The target is a DUF721 domain-containing protein from Candidatus Magasanikbacteria.

Target sequence: MNSMLDILNSRQNQSALVRGVTAAMIVTAANEILLKRFGKEILEHASAAYVRNETLCIACLSSIAAQEIKLIEQNFLDELNREIPRANLKKIRYLS

Starting binder: MSESEKIIEILREAAEELAKEIPELRRFLDALIDVAVNTPDEKERLKNAKEAYDILKELREAAQ

Predicted complex (target, then binder):
């Protein structure tokens, strides 16, 4: 595993493909965490959309959904960063 | 069938084989294929497919 992480790390800064793959992994994992913590109905009102500048952007169709996610924002980020160490996410931006 | 589509089919088979051997890579490999397949520009898709194959080869060699 460590040599495989070295391969991925060496390509992260020099490959748009690898950066895009990391972003896709984050979005997928974020939507899995939304489902796990809030149930499938949350996905009618919120979904992780993209990553930009160490910020996870979550599209929210209701302010109630955004408020619920915001209440656990740090735990959400900690779980994501634990699952995908290269993510280095710092904050969540809620889009409406 | 385009050249990128042929490479992507080879990638799917090789990635599944590697993910079975090393389950910790499954999320990465699934995302790698998804990004390559969903690249809309044909020229960029071909470039991504070839690079994805090179990455898969490097990972397979590291696993041995």
């Amino acid at each position: 595993m460590n040599s495989m992480l070295d391969i991925l790390n060496s390509r992260q800064n020099q490959s748009a493909l690898v950066r895009g793959v990391t972003a896709a992994m984050i979005v997928t994992a974020a939507n899995e965490i939304l489902l796990k913590r809030f149930g499938k109905e949350i996905l009618e009102h919120a979904s992780a959309a993209y990553v930009r500048n160490e910020t996870l952007c979550i599209a929210c169709l209701s302010s109630i959904a955004a408020q619920e996610i915001k209440l656990i924002e740090q735990n959400f980020l900690d779980e994501l960063n634990r699952e995908i160490p290269r993510a280095n996410l710092k904050k969540i931006r809620y889009l409406s | 069938m385009s050249e990128s589509e042929k490479i992507i089919e080879i990638l799917r088979e090789a990635a599944e084989e590697l993910a079975k051997e090393i389950p910790e890579l499954r999320r990465f490999l699934d995302a790698l294929i998804d990004v390559a397949v969903n690249t809309p520009d044909e020229k960029e898709r071909l470039k991504n497919a070839k690079e994805a194959y090179d990455i898969l080869k490097e990972l397979r060699e590291a696993a041995q």

All structures and binding effects described here are computed by a model, and none has been measured.

The first mutant is F28I, in the binder's second helix, where F28 rests against the target's L8, V21 and M25. It is predicted to bind more weakly than the starting design. Isoleucine keeps L8 and M25 but loses V21, which the binder's A31 picks up instead. A smaller, branched side chain probably fills this hydrophobic patch less well than a ring does, and the starting design remains the incumbent.

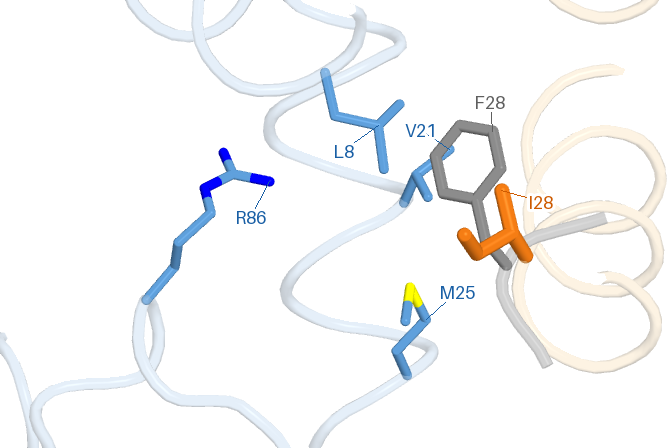
F28I with the old side chain in gray, the new one in orange, and the target's L8, V21, M25 and R86 in blue. Dashes in these pictures mark polar contacts in a single prediction; a bond that most other predictions lack is treated as absent in the text.

E58F is in the binder's third helix, where E58 lies against the target's I7 and forms a salt bridge with its R11. The change is expected to reduce affinity sharply. Phenylalanine touches both residues but has no charge to offer the arginine. The binder's E51 also loses its salt bridge to R11, and I55 its contact with it, suggesting that E58 helps hold the arginine where its neighbors can use it.

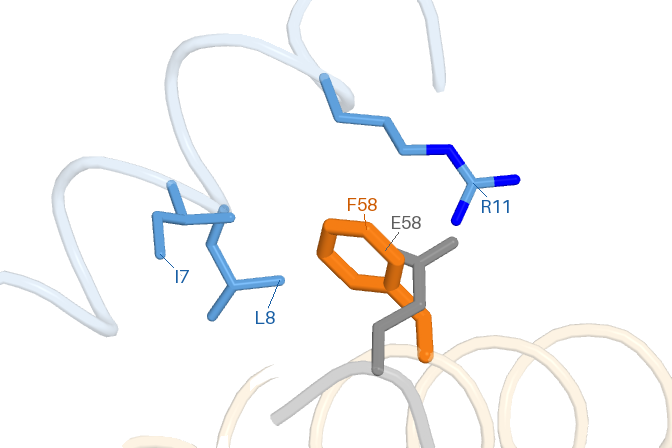
E58F beside the target's I7, L8 and R11.

The next mutant combines A31Q, E51T and A62N. The binder's A31 only grazes the target's V21, A24 and M25, and A62 does the same at S3, M4 and I7. E51 is more involved, with a salt bridge to the target's R11, a hydrogen bond to S15 and contact with L17. This mutant comes out far behind in the prediction, and the model cannot place it on the target with confidence. Losing the glutamate is a plausible cause, but the three changes cannot be separated.

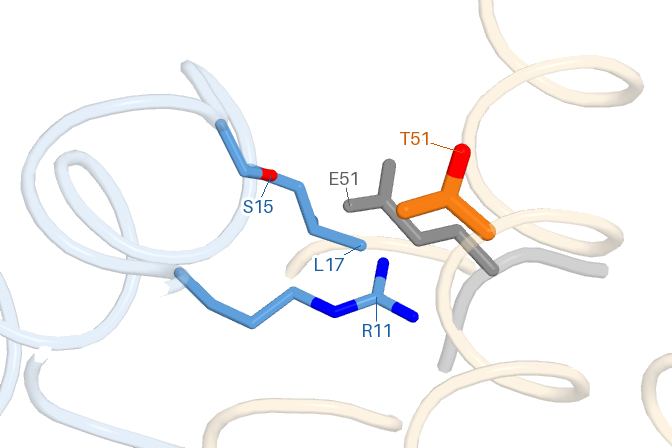
E51T with the target's R11, S15 and L17.

F28V replaces the binder's ring between the target's L8, V21 and M25 with a small hydrophobic side chain. It ranks worse than the incumbent. Valine touches the target's M4, L8 and M25 but, like isoleucine, lets go of V21. Both results suggest that being hydrophobic is not enough here, and that the position needs the size or shape of phenylalanine.

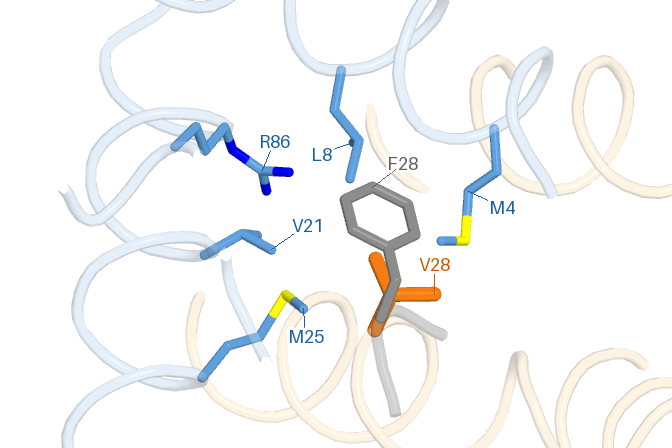
F28V among the target's M4, L8, V21, M25 and R86.

D54H alters a residue in the binder's third helix that only brushes the target's R11. The change is predicted to be neutral and is not kept. Histidine stays just as marginal. Unlike E58, this aspartate made no salt bridge to the arginine, which may be why its charge is dispensable.

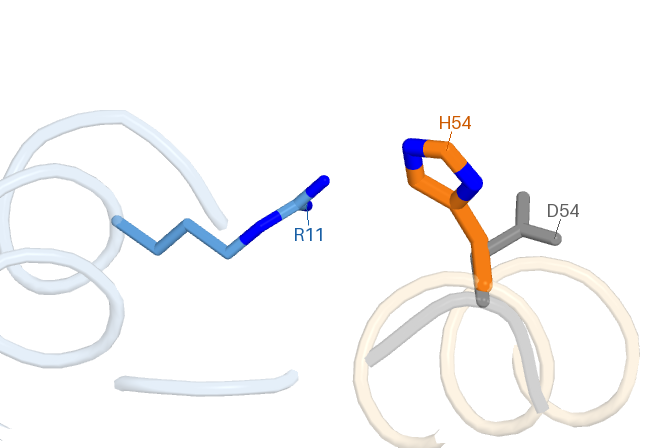
D54H near the target's R11.

In the binder's second helix, R27N replaces an arginine that lies along the target's M25 and forms salt bridges with its E32 and E83. The mutant is predicted to bind more weakly. Asparagine makes no lasting contact with the target, and the binder's neighboring F28 loses M25 while gaining M4. The short polar side chain seems unable to reach this patch, giving up both packing and charge pairing with nothing in their place.

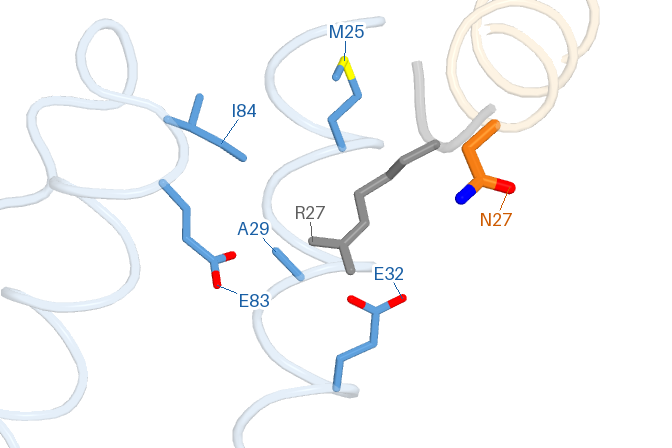
R27N with the target's M25, A29, E32, E83 and I84.

A62Q lengthens a side chain near the end of the binder's third helix, where alanine has only glancing contact with the target's S3, M4 and I7. It ranks about level with the incumbent. Glutamine reaches the target's S3, and a few contacts shift elsewhere, but touching a small polar residue at the edge of the site apparently adds little.

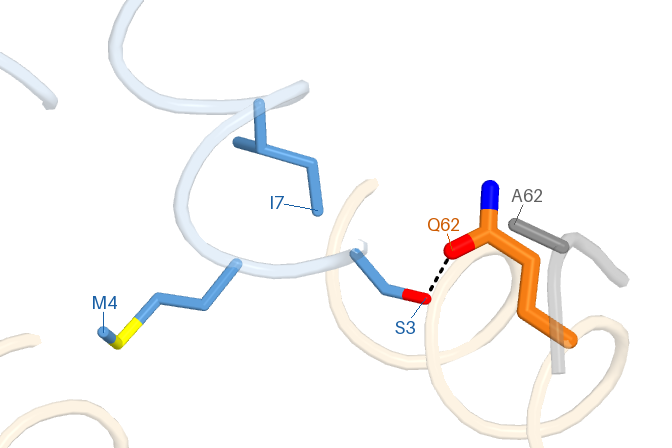
A62Q beside the target's S3, M4 and I7.

A62R puts a positive charge in place of the same lightly engaged alanine. Predicted affinity is essentially unchanged, so the alanine stays. Arginine meets the target's S3 and makes a new salt bridge with its D6. An ion pair at the rim is probably exposed to water, which competes for both partners and can leave little net gain.

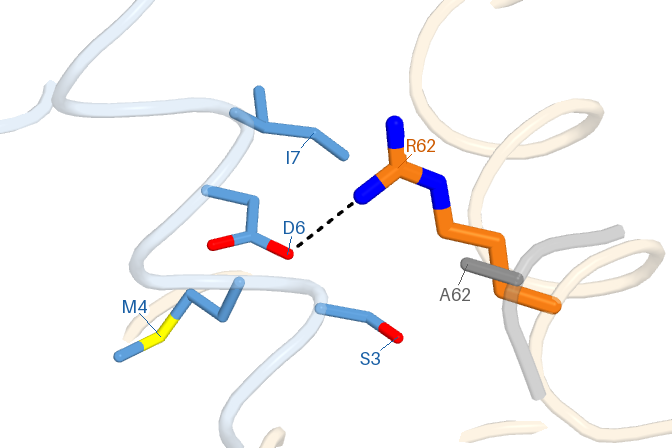
A62R with the target's S3, M4, D6 and I7.

R27F, F28M and E51Y arrive together. The binder's R27 touches the target's M25 and pairs with E32 and E83, F28 covers L8, V21 and M25, and E51 engages R11, S15 and L17. The combination is predicted to be strongly deleterious, and no reliable bound arrangement emerges. Three well-connected residues have changed at once, so the loss cannot be assigned to any one of them.

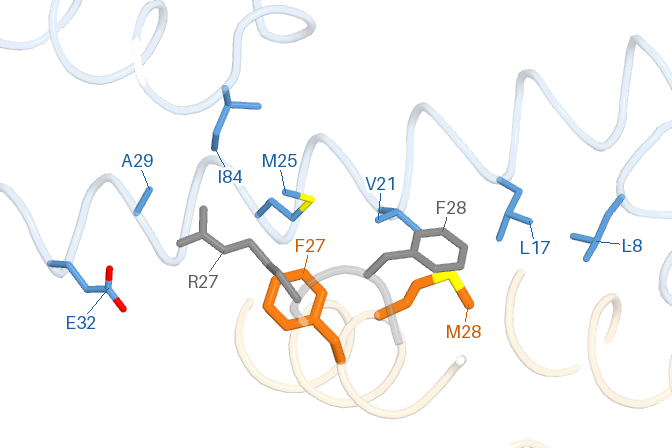
F28M and R27F with target residues including L8, V21, M25, A29 and E32.

N48M changes a residue in the binder's third helix that sits against the target's L17. The mutant is predicted to bind much more weakly. Methionine keeps L17 and adds the target's A16, while the binder's E58 slips off I7. These contacts do not explain so large a drop, though they show that more hydrophobic contact need not mean a better prediction.

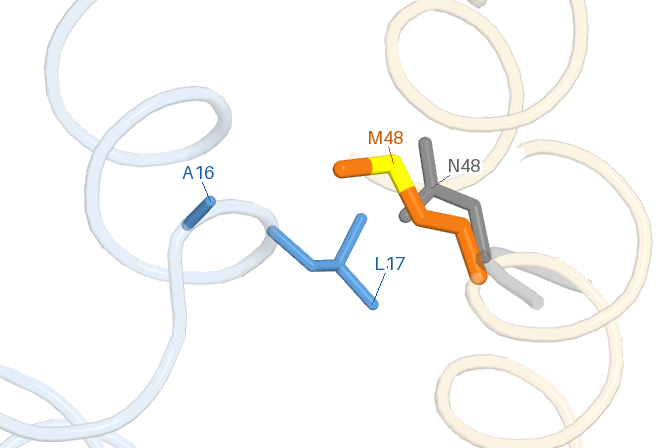
N48M beside the target's A16 and L17.

A52G removes a methyl group from the binder's third helix, at a spot just within reach of the target's L17. It comes out ahead in the prediction and becomes the incumbent. Glycine is no more engaged with L17, but farther along the helix, the binder's L59 gains the target's L8. Glycine usually destabilizes a helix, so the gain is not an obvious one. The extra room may let the helices settle differently against the target.

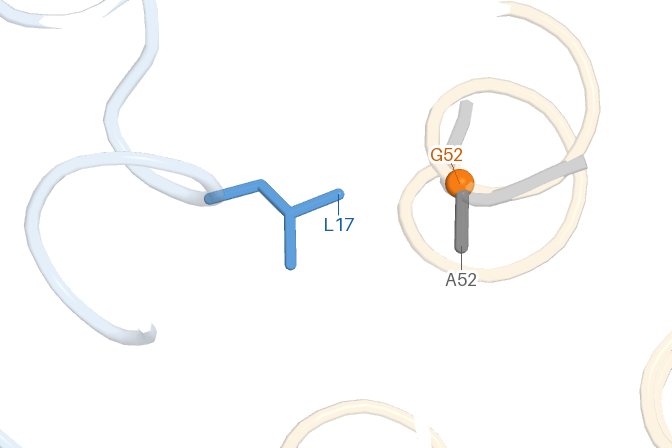
A52G near the target's L17.

On that background, L59M changes the binder leucine that now touches the target's M4, I7 and L8. It is expected to enhance affinity and is carried forward along with A52G. Methionine keeps M4 and L8 and gives up I7. Elsewhere, the binder's L25 gains the target's M1, and R27 gains A29 and I84. A flexible, unbranched side chain may fit this hydrophobic surface more comfortably and let the rest of the binder sit closer.

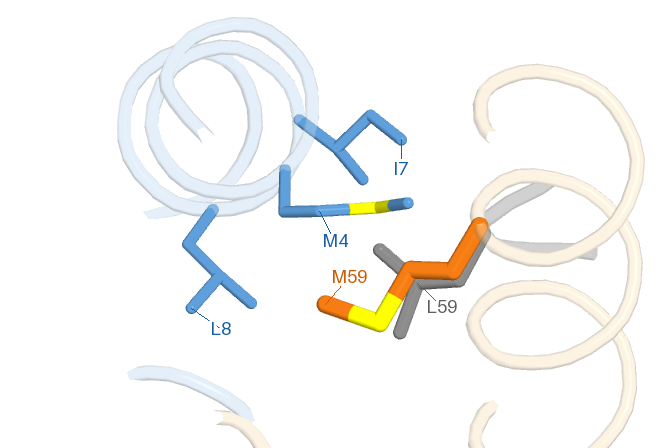
L59M with the target's M4, I7 and L8.

A31S adds a hydroxyl to the binder's second helix, where the alanine skims the target's V21, A24 and M25. The prediction hardly moves, and the incumbent stands. Serine makes the same faint contacts, so it is probably small enough to be tolerated without contributing much.

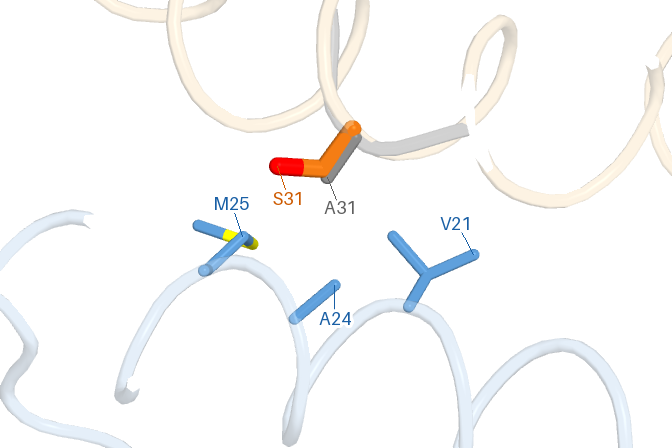
A31S facing the target's V21, A24 and M25.

The next mutant combines R27F, A31S and G52A. In the incumbent, R27 lies against the target's M25, A29 and I84 and pairs with E32 and E83, while A31 is loosely near V21, A24 and M25, and G52 near L17. The set is predicted to be neutral and is not kept. F27 lacks the salt bridges but spreads over the target's M25, T28 and A29, S31 now rests on M25, and A52 remains barely involved. Since G52A undoes an earlier gain, the other two changes may be offsetting a loss.

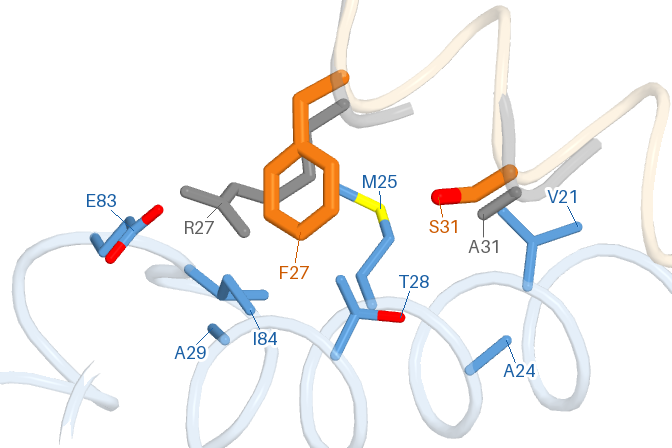
R27F and A31S with target residues including A24, M25, T28, A29 and E83.

R27F and A31S now come with A36V, and G52 is left in place. The changes remove the arginine's packing and its salt bridges to the target's E32 and E83, alter the alanine near M25, and enlarge A36, a second-helix residue with no consistent target contact. This mutant is predicted to bind more tightly and becomes the incumbent.

F27 again covers the target's M25, T28 and A29, and S31 meets M25. V36 only brushes the target's L17, which the binder's V35 no longer contacts. No single change can take the credit. Still, the results for R27N and the last two mutants suggest that position 27 can do without a charge if its side chain is large enough to pack on the target's helix.

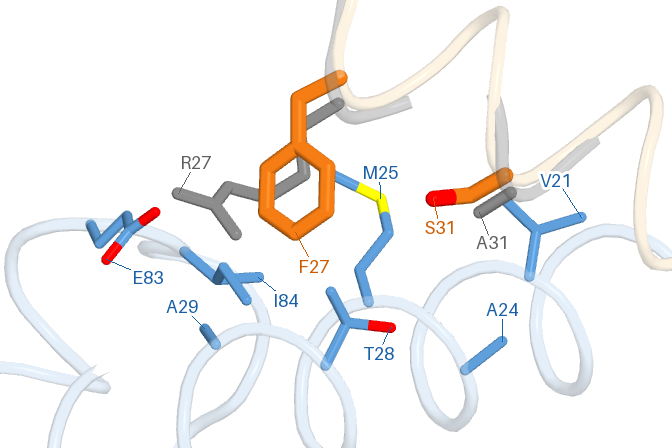
R27F and A31S beside target residues including V21, M25, T28, A29 and I84.

I22L swaps one isomer for another in the loop before the binder's second helix, where I22 touches the target's M4. It ranks about the same as the incumbent and is set aside. Leucine draws back from M4 while the binder's A62 comes into contact with it, so a small loss and a small gain may cancel.

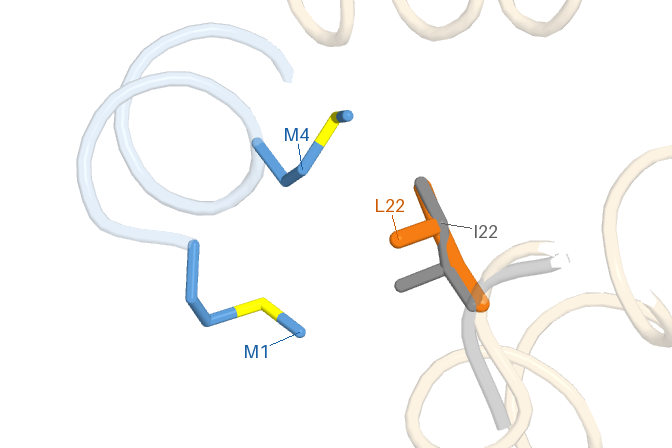
I22L near the target's M1 and M4.

E51M replaces the binder glutamate that pairs with the target's R11, hydrogen-bonds to S15 and leans on L17. The change is expected to reduce affinity. Methionine keeps only the L17 contact, which points to the lost polar interactions as the cost. That fits the poor predictions for the mutants containing E51T and E51Y, although those carried other changes too.

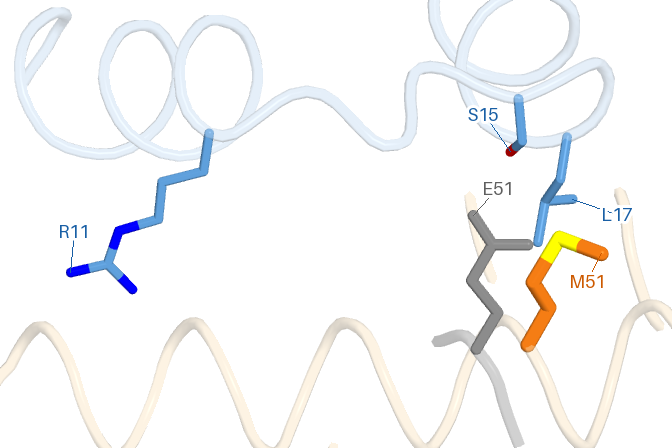
E51M with the target's R11, S15 and L17.

E24Q removes a charge at the start of the binder's second helix, where E24 rests on the target's M1. It is predicted to be neutral, and the glutamate stays. Glutamine makes the same contact, which probably depends on the length of the side chain more than on its charge.

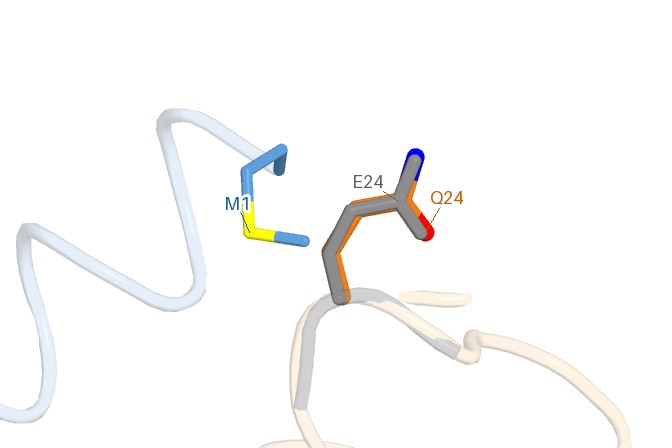
E24Q beside the target's M1.

The best design overall carries R27F, A31S, A36V, A52G and L59M. It ranks far better than the starting design, and its interface is modelled with confidence.

Final binder: MSESEKIIEILREAAEELAKEIPELRFFLDSLIDVVVNTPDEKERLKNAKEGYDILKEMREAAQ

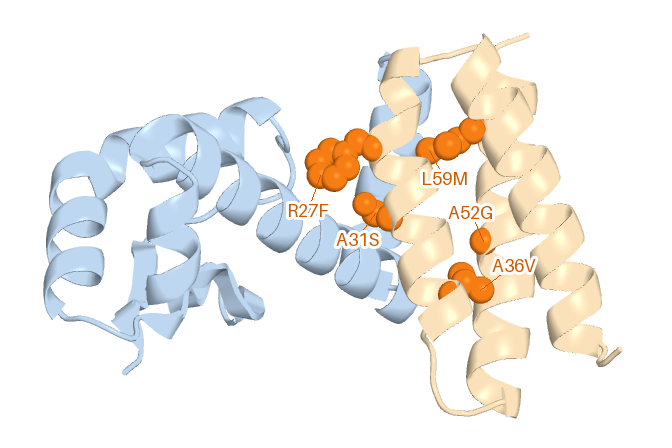
The final complex, with the target in pale blue, the binder in pale orange and the changed side chains as orange spheres.

The predictions favor a binder that covers the target's hydrophobic M4, L8, L17, V21 and M25 while pairing with its R11. On the binder, phenylalanine is preferred to isoleucine or valine at 28, and methionine to leucine at 59. L25, L32, V35 and I55 supply further packing, though none was varied. Position 27 appears to need a large side chain that reaches the target's M25, with phenylalanine in the best design, accompanied by S31 and V36. Glycine is favored over alanine at 52.

On the polar side, the predictions favor glutamates at binder positions 51 and 58 to meet the target's R11, and asparagine over methionine at 48. The changes to avoid are hydrophobic replacements at those three positions, a smaller branched residue at 28, and a short polar one at 27. Binder positions 22, 24, 54 and 62 tolerate the changes tried, but offer no predicted gain, even from a new salt bridge at the rim.